The target was a winged helix-turn-helix DNA-binding domain containing protein.

Target sequence: MVGPGLTPTDTANVLFQAWTRPFAIQSDFARLNAAVIAMAASDGLITTRLAAGLYGRRWLITPTGLRRLYVLWAEHGGQPETIEEPSDAE

Starting antibody Fv, numbered sequentially along each chain: VH: EVQLQQSGTVLARPGASVKMSCEASGYGILFDPLHWLKKRPGQGLEWIGTIIILPSYTSYNQRFKGKAKLTAVTSTSTAYMELSSLTNEDSAVYYCTRNDLWSDYLGALDYWGQGTTLTVSS VL: DIQMTQTTSSLSASLGDRVTISCRASQDIYYELTWYQQKPDGTVKLLIYYTSNLVSGVPSRFSGSGSGTDYSLTISNLEQEDVANYFCQQSDSDPYTFGGGTKLEIK

The two are predicted to dock like this:
Amino acid sequence: MVGPGLTPTDTANVLFQAWTRPFAIQSDFARLNAAVIAMAASDGLITTRLAAGLYGRRWLITPTGLRRLYVLWAEHGGQPETIEEPSDAE
Amino acid sequence: EVQLQQSGTVLARPGASVKMSCEASGYGILFDPLHWLKKRPGQGLEWIGTIIILPSYTSYNQRFKGKAKLTAVTSTSTAYMELSSLTNEDSAVYYCTRNDLWSDYLGALDYWGQGTTLTVSS
Amino acid sequence: DIQMTQTTSSLSASLGDRVTISCRASQDIYYELTWYQQKPDGTVKLLIYYTSNLVSGVPSRFSGSGSGTDYSLTISNLEQEDVANYFCQQSDSDPYTFGGGTKLEIK
């Protein structure tokens, strides 16, 4: 039996989604990724907290979560490739 | 100090394409989301789309898919927006603006360019 | 799309006044409301994020409040530098949408 789906790739995918397209706490994405979300929230990588005593309905990446995402990409790969157009001003 | 310097006024004919620029200074353009907005007279701002250069990511308002194309050149710290198949409806002021996701106000647009005016006339 | 409505398009007030600018969403936006100031020279500043959080460096006479669909920006002790266009933005749902703005002038 394998453990929970808490691979670095799974974690990076959740953090990237929370960064680029924050998702509802009641959503298919959240249900599919429940174990990762529980871990990420407990580690302070994502939050629904908007301010003291104020909570929203979407998982948002925190500054700690964003730093973790870049570490995960550096250690385990999977960072989307940069797309650049050819320079026409040089 | 963060600055976003946009390219100058554009006059164009219907059916043409235009490419406008937004040059960033005072920060690395690679990591912070950069947004493009449209302002027509008498109307509120409309979000066109977002680009993040590293990682490579673009997201568009569905209303602007096929109309707008967002790109960037890392070496000059410059983002670009191309608008195609221009019509009178594209006459507007266009802004670039950024999120600073490394700060306490996650997701807010903290620095804005001065705007680029596009006029489409026959 | 979530429609953001600022029914008052311009306001005129006196120095020292307290003014309130309203912003209404077409559906609940769960406190995901931001206020911006656009000065007459065109520069835009972020004032308040997530309904009520004042950005560092913004004077404390600015405050925000609201919930559900109804949000407001309050400027107490109005000063000449507060002459500007004030507009709201929701970030609860894609696409992000903006209010039409309220121009504040000093009598």

All complexes were modeled, so the structures and binding outcomes are predictions rather than measurements.

The first mutant carried light-chain Y31R in CDR-L1, and the predicted verdict was unchanged binding. Tyrosine had rested against target Leu54, whereas arginine found no lasting partner, suggesting that this contact was dispensable. The starting design remained the current lead.

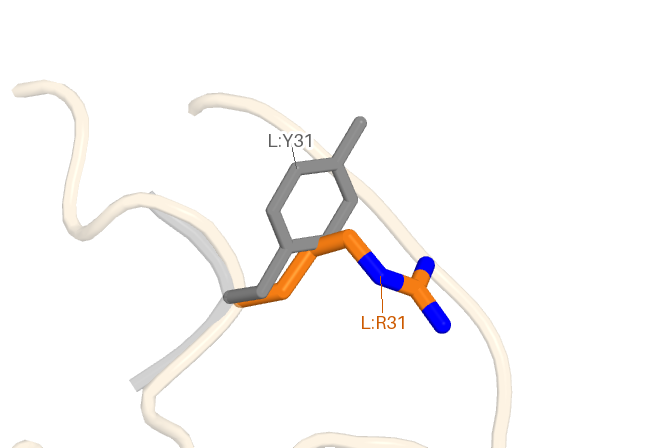
Light-chain Y31R is overlaid on the new pose, with the old side chain gray and the new one orange; target residues, blue in close-ups, are too distant to appear here. Throughout, dashed lines are the polar contacts of just the one model drawn; a bond that most other predictions lack is treated as absent in the text.

With heavy-chain P55S in CDR-H2, the modeled complex seemed far more loosely bound. Proline had nestled among target Trp19, Trp73 and Pro80, but the serine mutant could not be placed reliably on the target. A small polar side chain was probably a poor match for those nonpolar rings, and proline was retained.

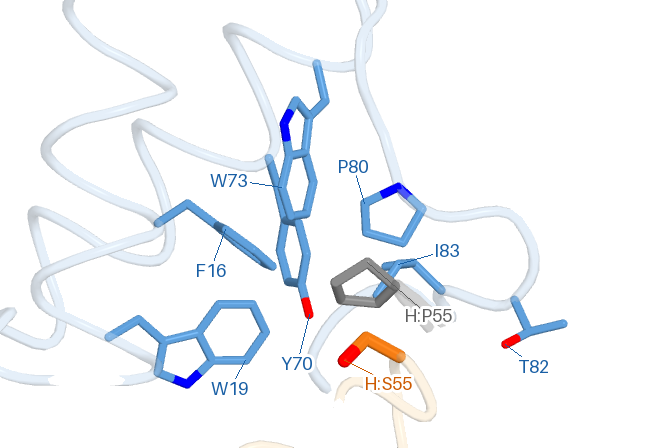
Heavy-chain P55S is shown with target residues including Trp19, Tyr70, Trp73 and Pro80.

Given heavy-chain Y57Q, also in CDR-H2, predicted binding dropped sharply. Tyrosine had lain against Phe16 and Thr20 on a target helix, and with glutamine no trustworthy binding arrangement emerged. Glutamine can hydrogen bond but lacks a broad aromatic face, which may be what this patch needed. The mutation was discarded.

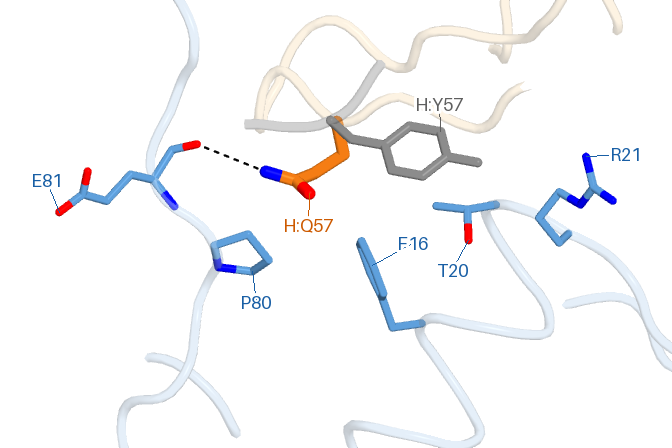
Heavy-chain Y57Q is shown with target residues including Phe16, Thr20 and Arg21.

Judged against the current lead, heavy-chain P33H in CDR-H1 conferred improved predicted binding. Proline had only grazed target Trp19. Histidine, whose ring has polar nitrogens, hydrogen bonded to that residue's backbone and leaned on target Thr20. These gains apparently outweighed the loss of a backbone hydrogen bond between heavy-chain Leu54 and target Tyr70. This mutant became the current lead.

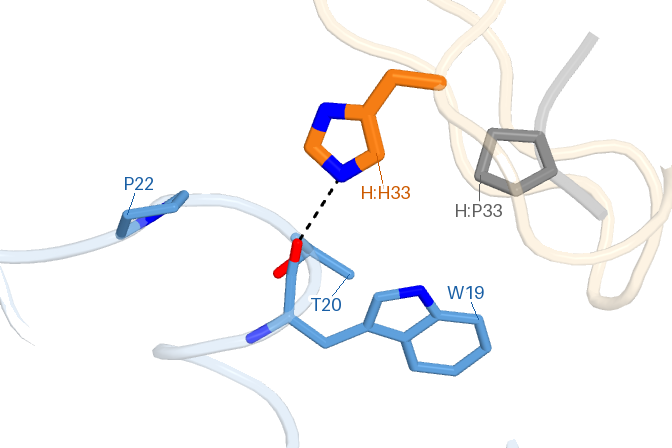
Heavy-chain P33H is shown with target Trp19, Thr20 and Pro22.

Predicted affinity for the heavy-chain P55V mutant went up. Valine kept the contact with target Trp19 while giving up target Pro80. Elsewhere, heavy-chain Tyr57 reached target Arg21 and heavy-chain Leu101 reached target Ile61, although heavy-chain Phe31 left target Tyr70 and heavy-chain Thr74 lost its hydrogen bond to target Glu84. Set beside the serine result, this suggested that the position needed nonpolar bulk more than proline's rigid ring. Valine was carried forward.

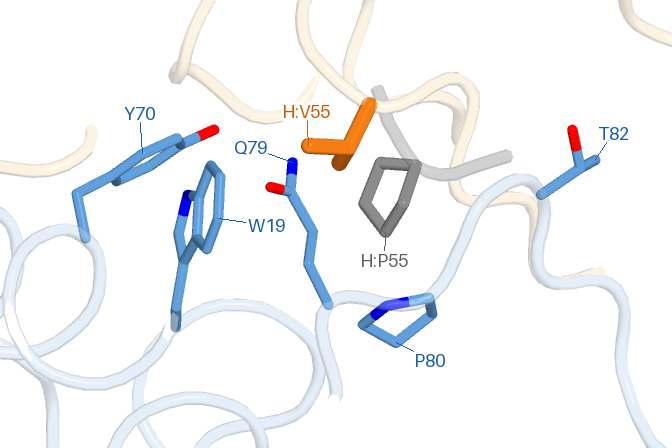
Heavy-chain P55V is shown with target residues including Trp19, Tyr70 and Pro80.

The computed verdict on heavy-chain F31L in CDR-H1 was reduced binding. Both residues made a backbone hydrogen bond to target Trp19 and sat against target Trp19 and Leu66, so the contacts did not explain the difference. Phenylalanine stayed in the current lead.

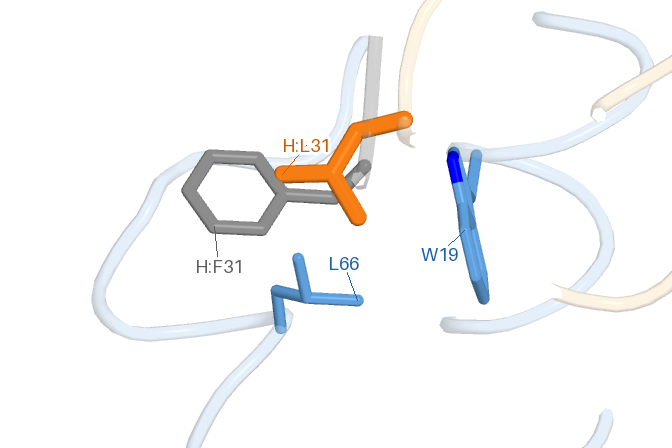
Heavy-chain F31L is shown with target Trp19 and Leu66.

With heavy-chain Y57K and, in CDR-L3, light-chain S93L, the modeled complex seemed more loosely bound. Lysine still met target Phe16 and Thr20 but lacked tyrosine's contacts with target Arg21 and Ile83. Light-chain residue 93 merely brushed target Arg58 before and after. The binder also shifted, separating heavy-chain His33 from target Thr20 and heavy-chain Asp104 from target Ala51. Replacing an aromatic ring with a positive charge near an arginine was a plausible cause, though neither mutation was tested alone. Both were dropped.

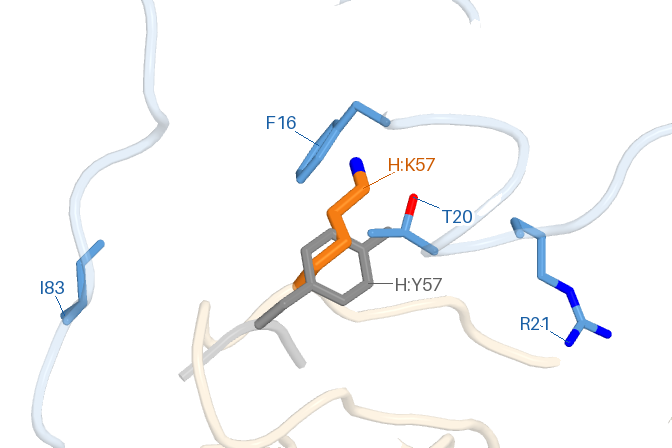
Heavy-chain Y57K is shown with target Phe16, Thr20, Arg21 and Ile83.

Given heavy-chain L101E and L106D in CDR-H3, predicted binding stayed level. Heavy-chain Leu101 had pressed against target Trp19 and Ile61, while glutamate only skimmed target Pro22, Leu60 and Ile61. Heavy-chain Asp106 preserved leucine's contacts with target Leu50 and Leu60 and added a salt bridge to target Arg58. Light-chain Glu32 gained a salt bridge to target Arg57, and light-chain Asp92 lost a backbone hydrogen bond to target Arg58. New charge pairing may have offset lost nonpolar packing. Neither mutation was kept.

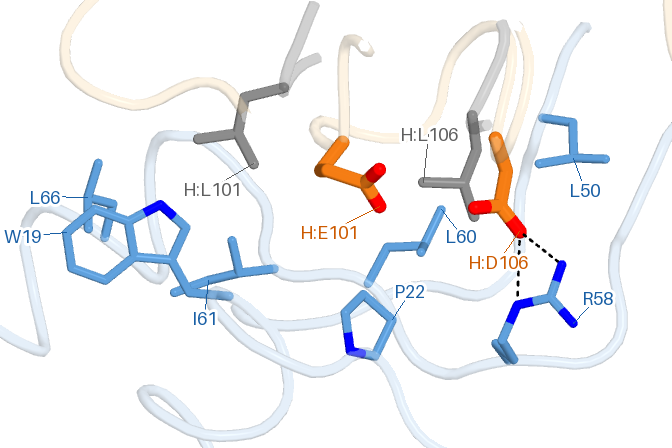
Heavy-chain L101E and L106D are shown with target residues including Trp19, Leu50, Arg58, Leu60 and Ile61.

Compared with the current lead, heavy-chain D104V in CDR-H3 conferred no change in predicted binding. Aspartate had lain along Leu50 and Ala51 on a target strand, whereas valine just grazed target Pro22. Heavy-chain Tyr105 took up contact with target Leu50, and heavy-chain Leu106 left target Leu60. The loop appeared to trade contacts without net benefit, and aspartate was retained.

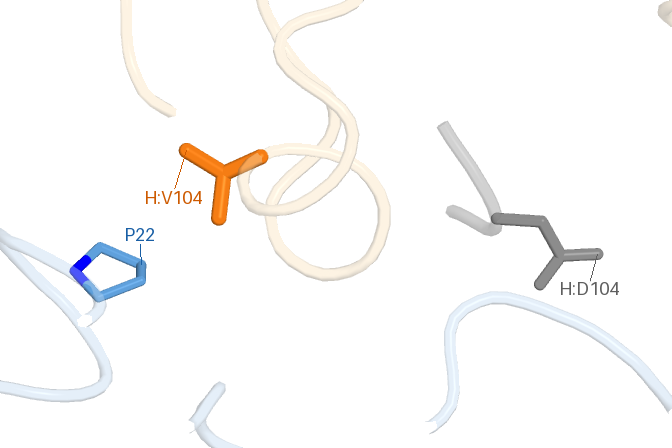
Heavy-chain D104V is shown with target Pro22, the old binder overlaid on the new pose.

Predicted affinity for the mutant combining heavy-chain F31I and W102F went up. In CDR-H1, isoleucine maintained the backbone hydrogen bond to target Trp19 and the packing against target Trp19 and Leu66. In CDR-H3, phenylalanine kept tryptophan's contacts with target Thr62, Pro63 and Leu66 and added target Ile61, while heavy-chain Leu106 parted from target Leu50. The smaller hydrophobic side chains may have fitted this surface more closely, but their contributions could not be separated. Both entered the current lead.

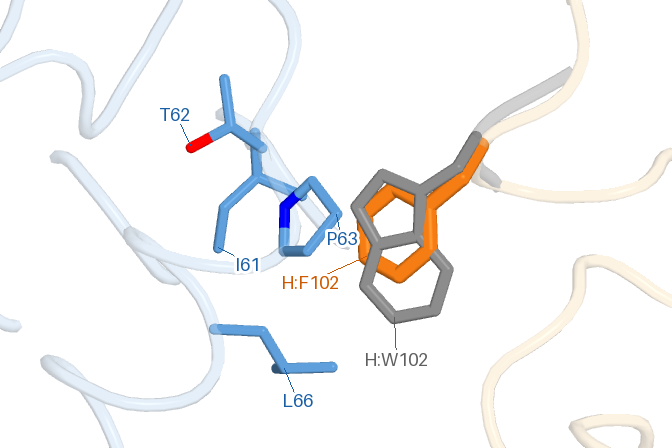
Heavy-chain W102F is shown with target Ile61, Thr62, Pro63 and Leu66.

For heavy-chain I31G together with heavy-chain S103F in CDR-H3, the predicted verdict was greatly reduced binding. Glycine kept the backbone hydrogen bond but had no side chain to lay against target Trp19 and Leu66. Serine had lightly touched target Leu50, and its replacement found no stable partner. Heavy-chain Leu101 lost target Trp19 and Ile61, and heavy-chain Tyr57 lost target Arg21, although heavy-chain His33 and Leu106 gained target Trp19 and Leu50, respectively. Poorer packing around target Trp19 was a likely cause, but the added phenylalanine could also have contributed. The pair was discarded.

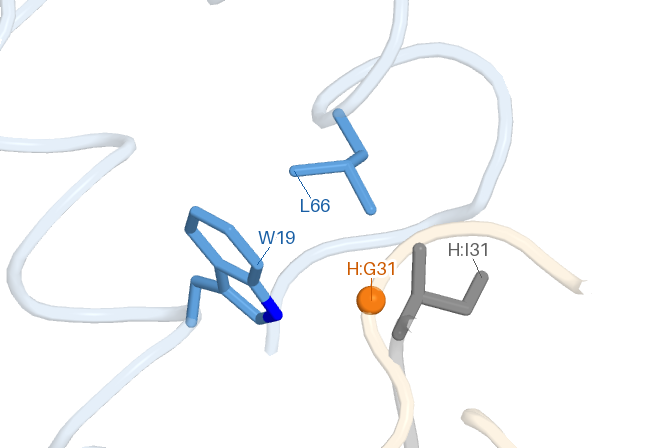
Heavy-chain I31G is shown with target Trp19 and Leu66.

With heavy-chain G107F in CDR-H3, the modeled complex seemed about as tightly bound. Glycine had made no consistent contact, while phenylalanine reached target Pro22, Arg58 and Leu60. The binder shifted, however: heavy-chain Leu101 exchanged target Ile61 for Pro22, heavy-chain Leu106 exchanged target Leu60 for Leu50, and heavy-chain Asp104 left target Ala51. The rearrangement may have canceled what the ring added, and the current lead stood.

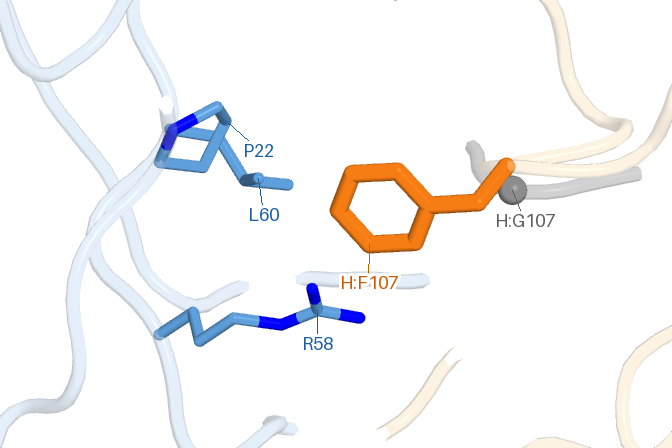
Heavy-chain G107F is shown with target Pro22, Arg58 and Leu60.

Given light-chain S93D, computed binding held level. Neither serine nor aspartate engaged the target steadily, so a negative charge near target Arg58 apparently offered little without a salt bridge. Serine was retained.

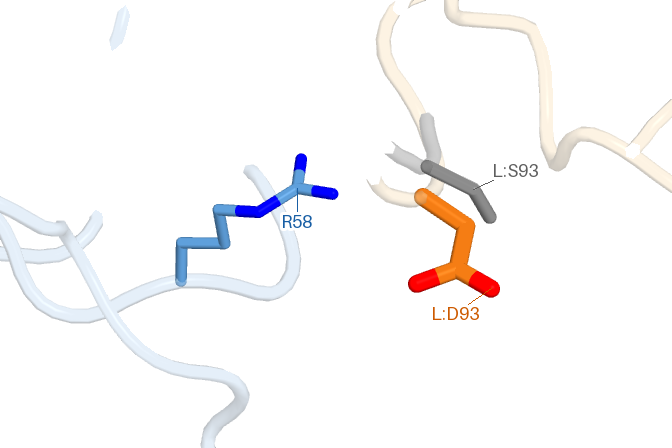
Light-chain S93D is shown with target Arg58.

Judged against the current lead, heavy-chain S56G in CDR-H2 conferred no change in predicted binding. By this stage serine only brushed target Ile83, and glycine made no lasting contact, so there was probably little to lose. The mutation was not adopted.

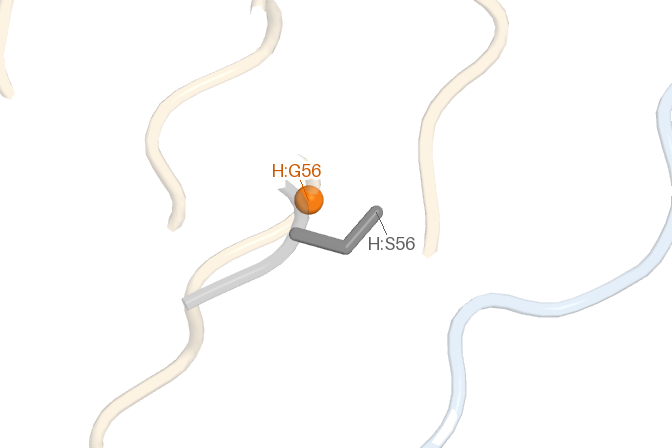
Heavy-chain S56G is shown with no target residue near enough to draw.

Predicted affinity for the mutant carrying heavy-chain F102L and L106P stayed about the same. The new leucine held target Ile61, Thr62 and Pro63 but not Leu66, and proline preserved the contact with target Leu60. Light-chain Tyr31 and Glu32 gained target Leu54 and Leu50, respectively, and heavy-chain Leu101 moved from target Ile61 to Pro22. Heavy-chain Tyr57 lost target Arg21, and heavy-chain Asp104 lost target Ala51. Gains and losses seemed to balance, and neither mutation was kept.

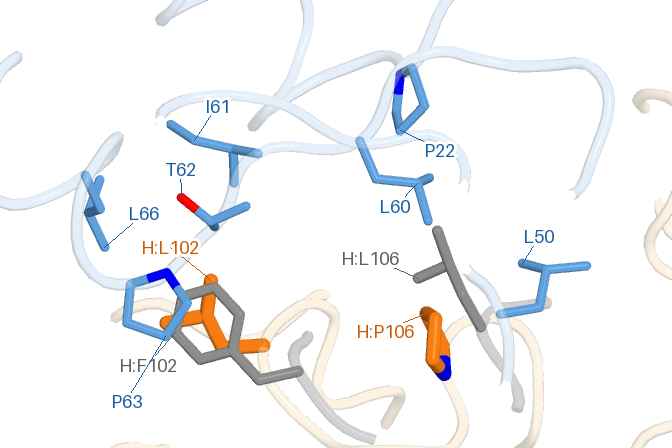
Heavy-chain F102L and L106P are shown with target residues including Leu60, Ile61, Thr62, Pro63 and Leu66.

The computed verdict on heavy-chain D104T was unchanged binding. Threonine gave up aspartate's contact with target Ala51 and formed no steady replacement. As with valine here, the result suggested that this side chain contributed little, and aspartate stayed.

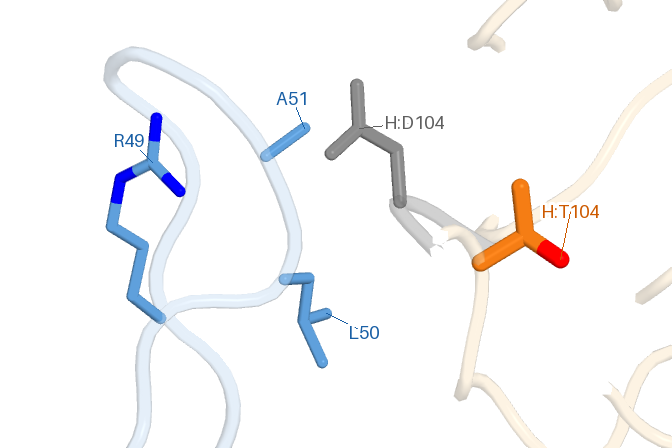
Heavy-chain D104T is shown with target Arg49, Leu50 and Ala51.

The best design overall carried heavy-chain F31I, P33H, P55V and W102F, with the light chain unchanged. It was predicted to bind far better than the starting design, and its interface was modeled with confidence.

Final sequence: VH: EVQLQQSGTVLARPGASVKMSCEASGYGILIDHLHWLKKRPGQGLEWIGTIIILVSYTSYNQRFKGKAKLTAVTSTSTAYMELSSLTNEDSAVYYCTRNDLFSDYLGALDYWGQGTTLTVSS VL: DIQMTQTTSSLSASLGDRVTISCRASQDIYYELTWYQQKPDGTVKLLIYYTSNLVSGVPSRFSGSGSGTDYSLTISNLEQEDVANYFCQQSDSDPYTFGGGTKLEIK

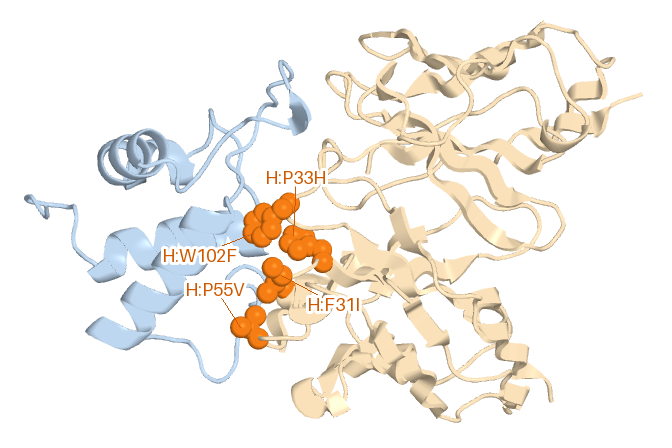
The whole final complex is shown with the target pale blue, the binder pale orange and the side chains that differ from the start as orange spheres.

The predictions favored a binder that surrounded target Trp19 with nonpolar side chains, supplied by heavy-chain Ile31, Ile52, Val55 and Leu101. Hydrogen bonds to the same target residue came from the backbone of heavy-chain Ile31 and from heavy-chain His33, which was preferred to proline. Aromatic rings covered the neighboring surfaces: heavy-chain Tyr57 lay on target Phe16, Thr20 and Arg21, and heavy-chain Phe102 on target Ile61, Thr62, Pro63 and Leu66, although leucine was tolerated at 102 in a paired mutant.

Acidic light-chain Glu32, Asp92 and Asp94 paired with target Arg58, Arg57 and Arg21, respectively, while light-chain Tyr30 rested on target Arg57 and light-chain Tyr50 on target Leu50 and Leu54. These positions were never mutated, so their value was inferred from the models alone.

The predictions disfavored serine at heavy-chain 55, glutamine at heavy-chain 57 and leucine at heavy-chain 31, along with paired mutants containing lysine at 57 or glycine at 31. Extra charge or bulk at heavy-chain 106 and 107 brought no net gain in the mutants tried, nor did changes at heavy-chain 56 and 104 or light-chain 31 and 93. What the predictions favored most was well-fitted hydrophobic packing around target Trp19 and Leu66, supported by hydrogen bonding to the target's backbone.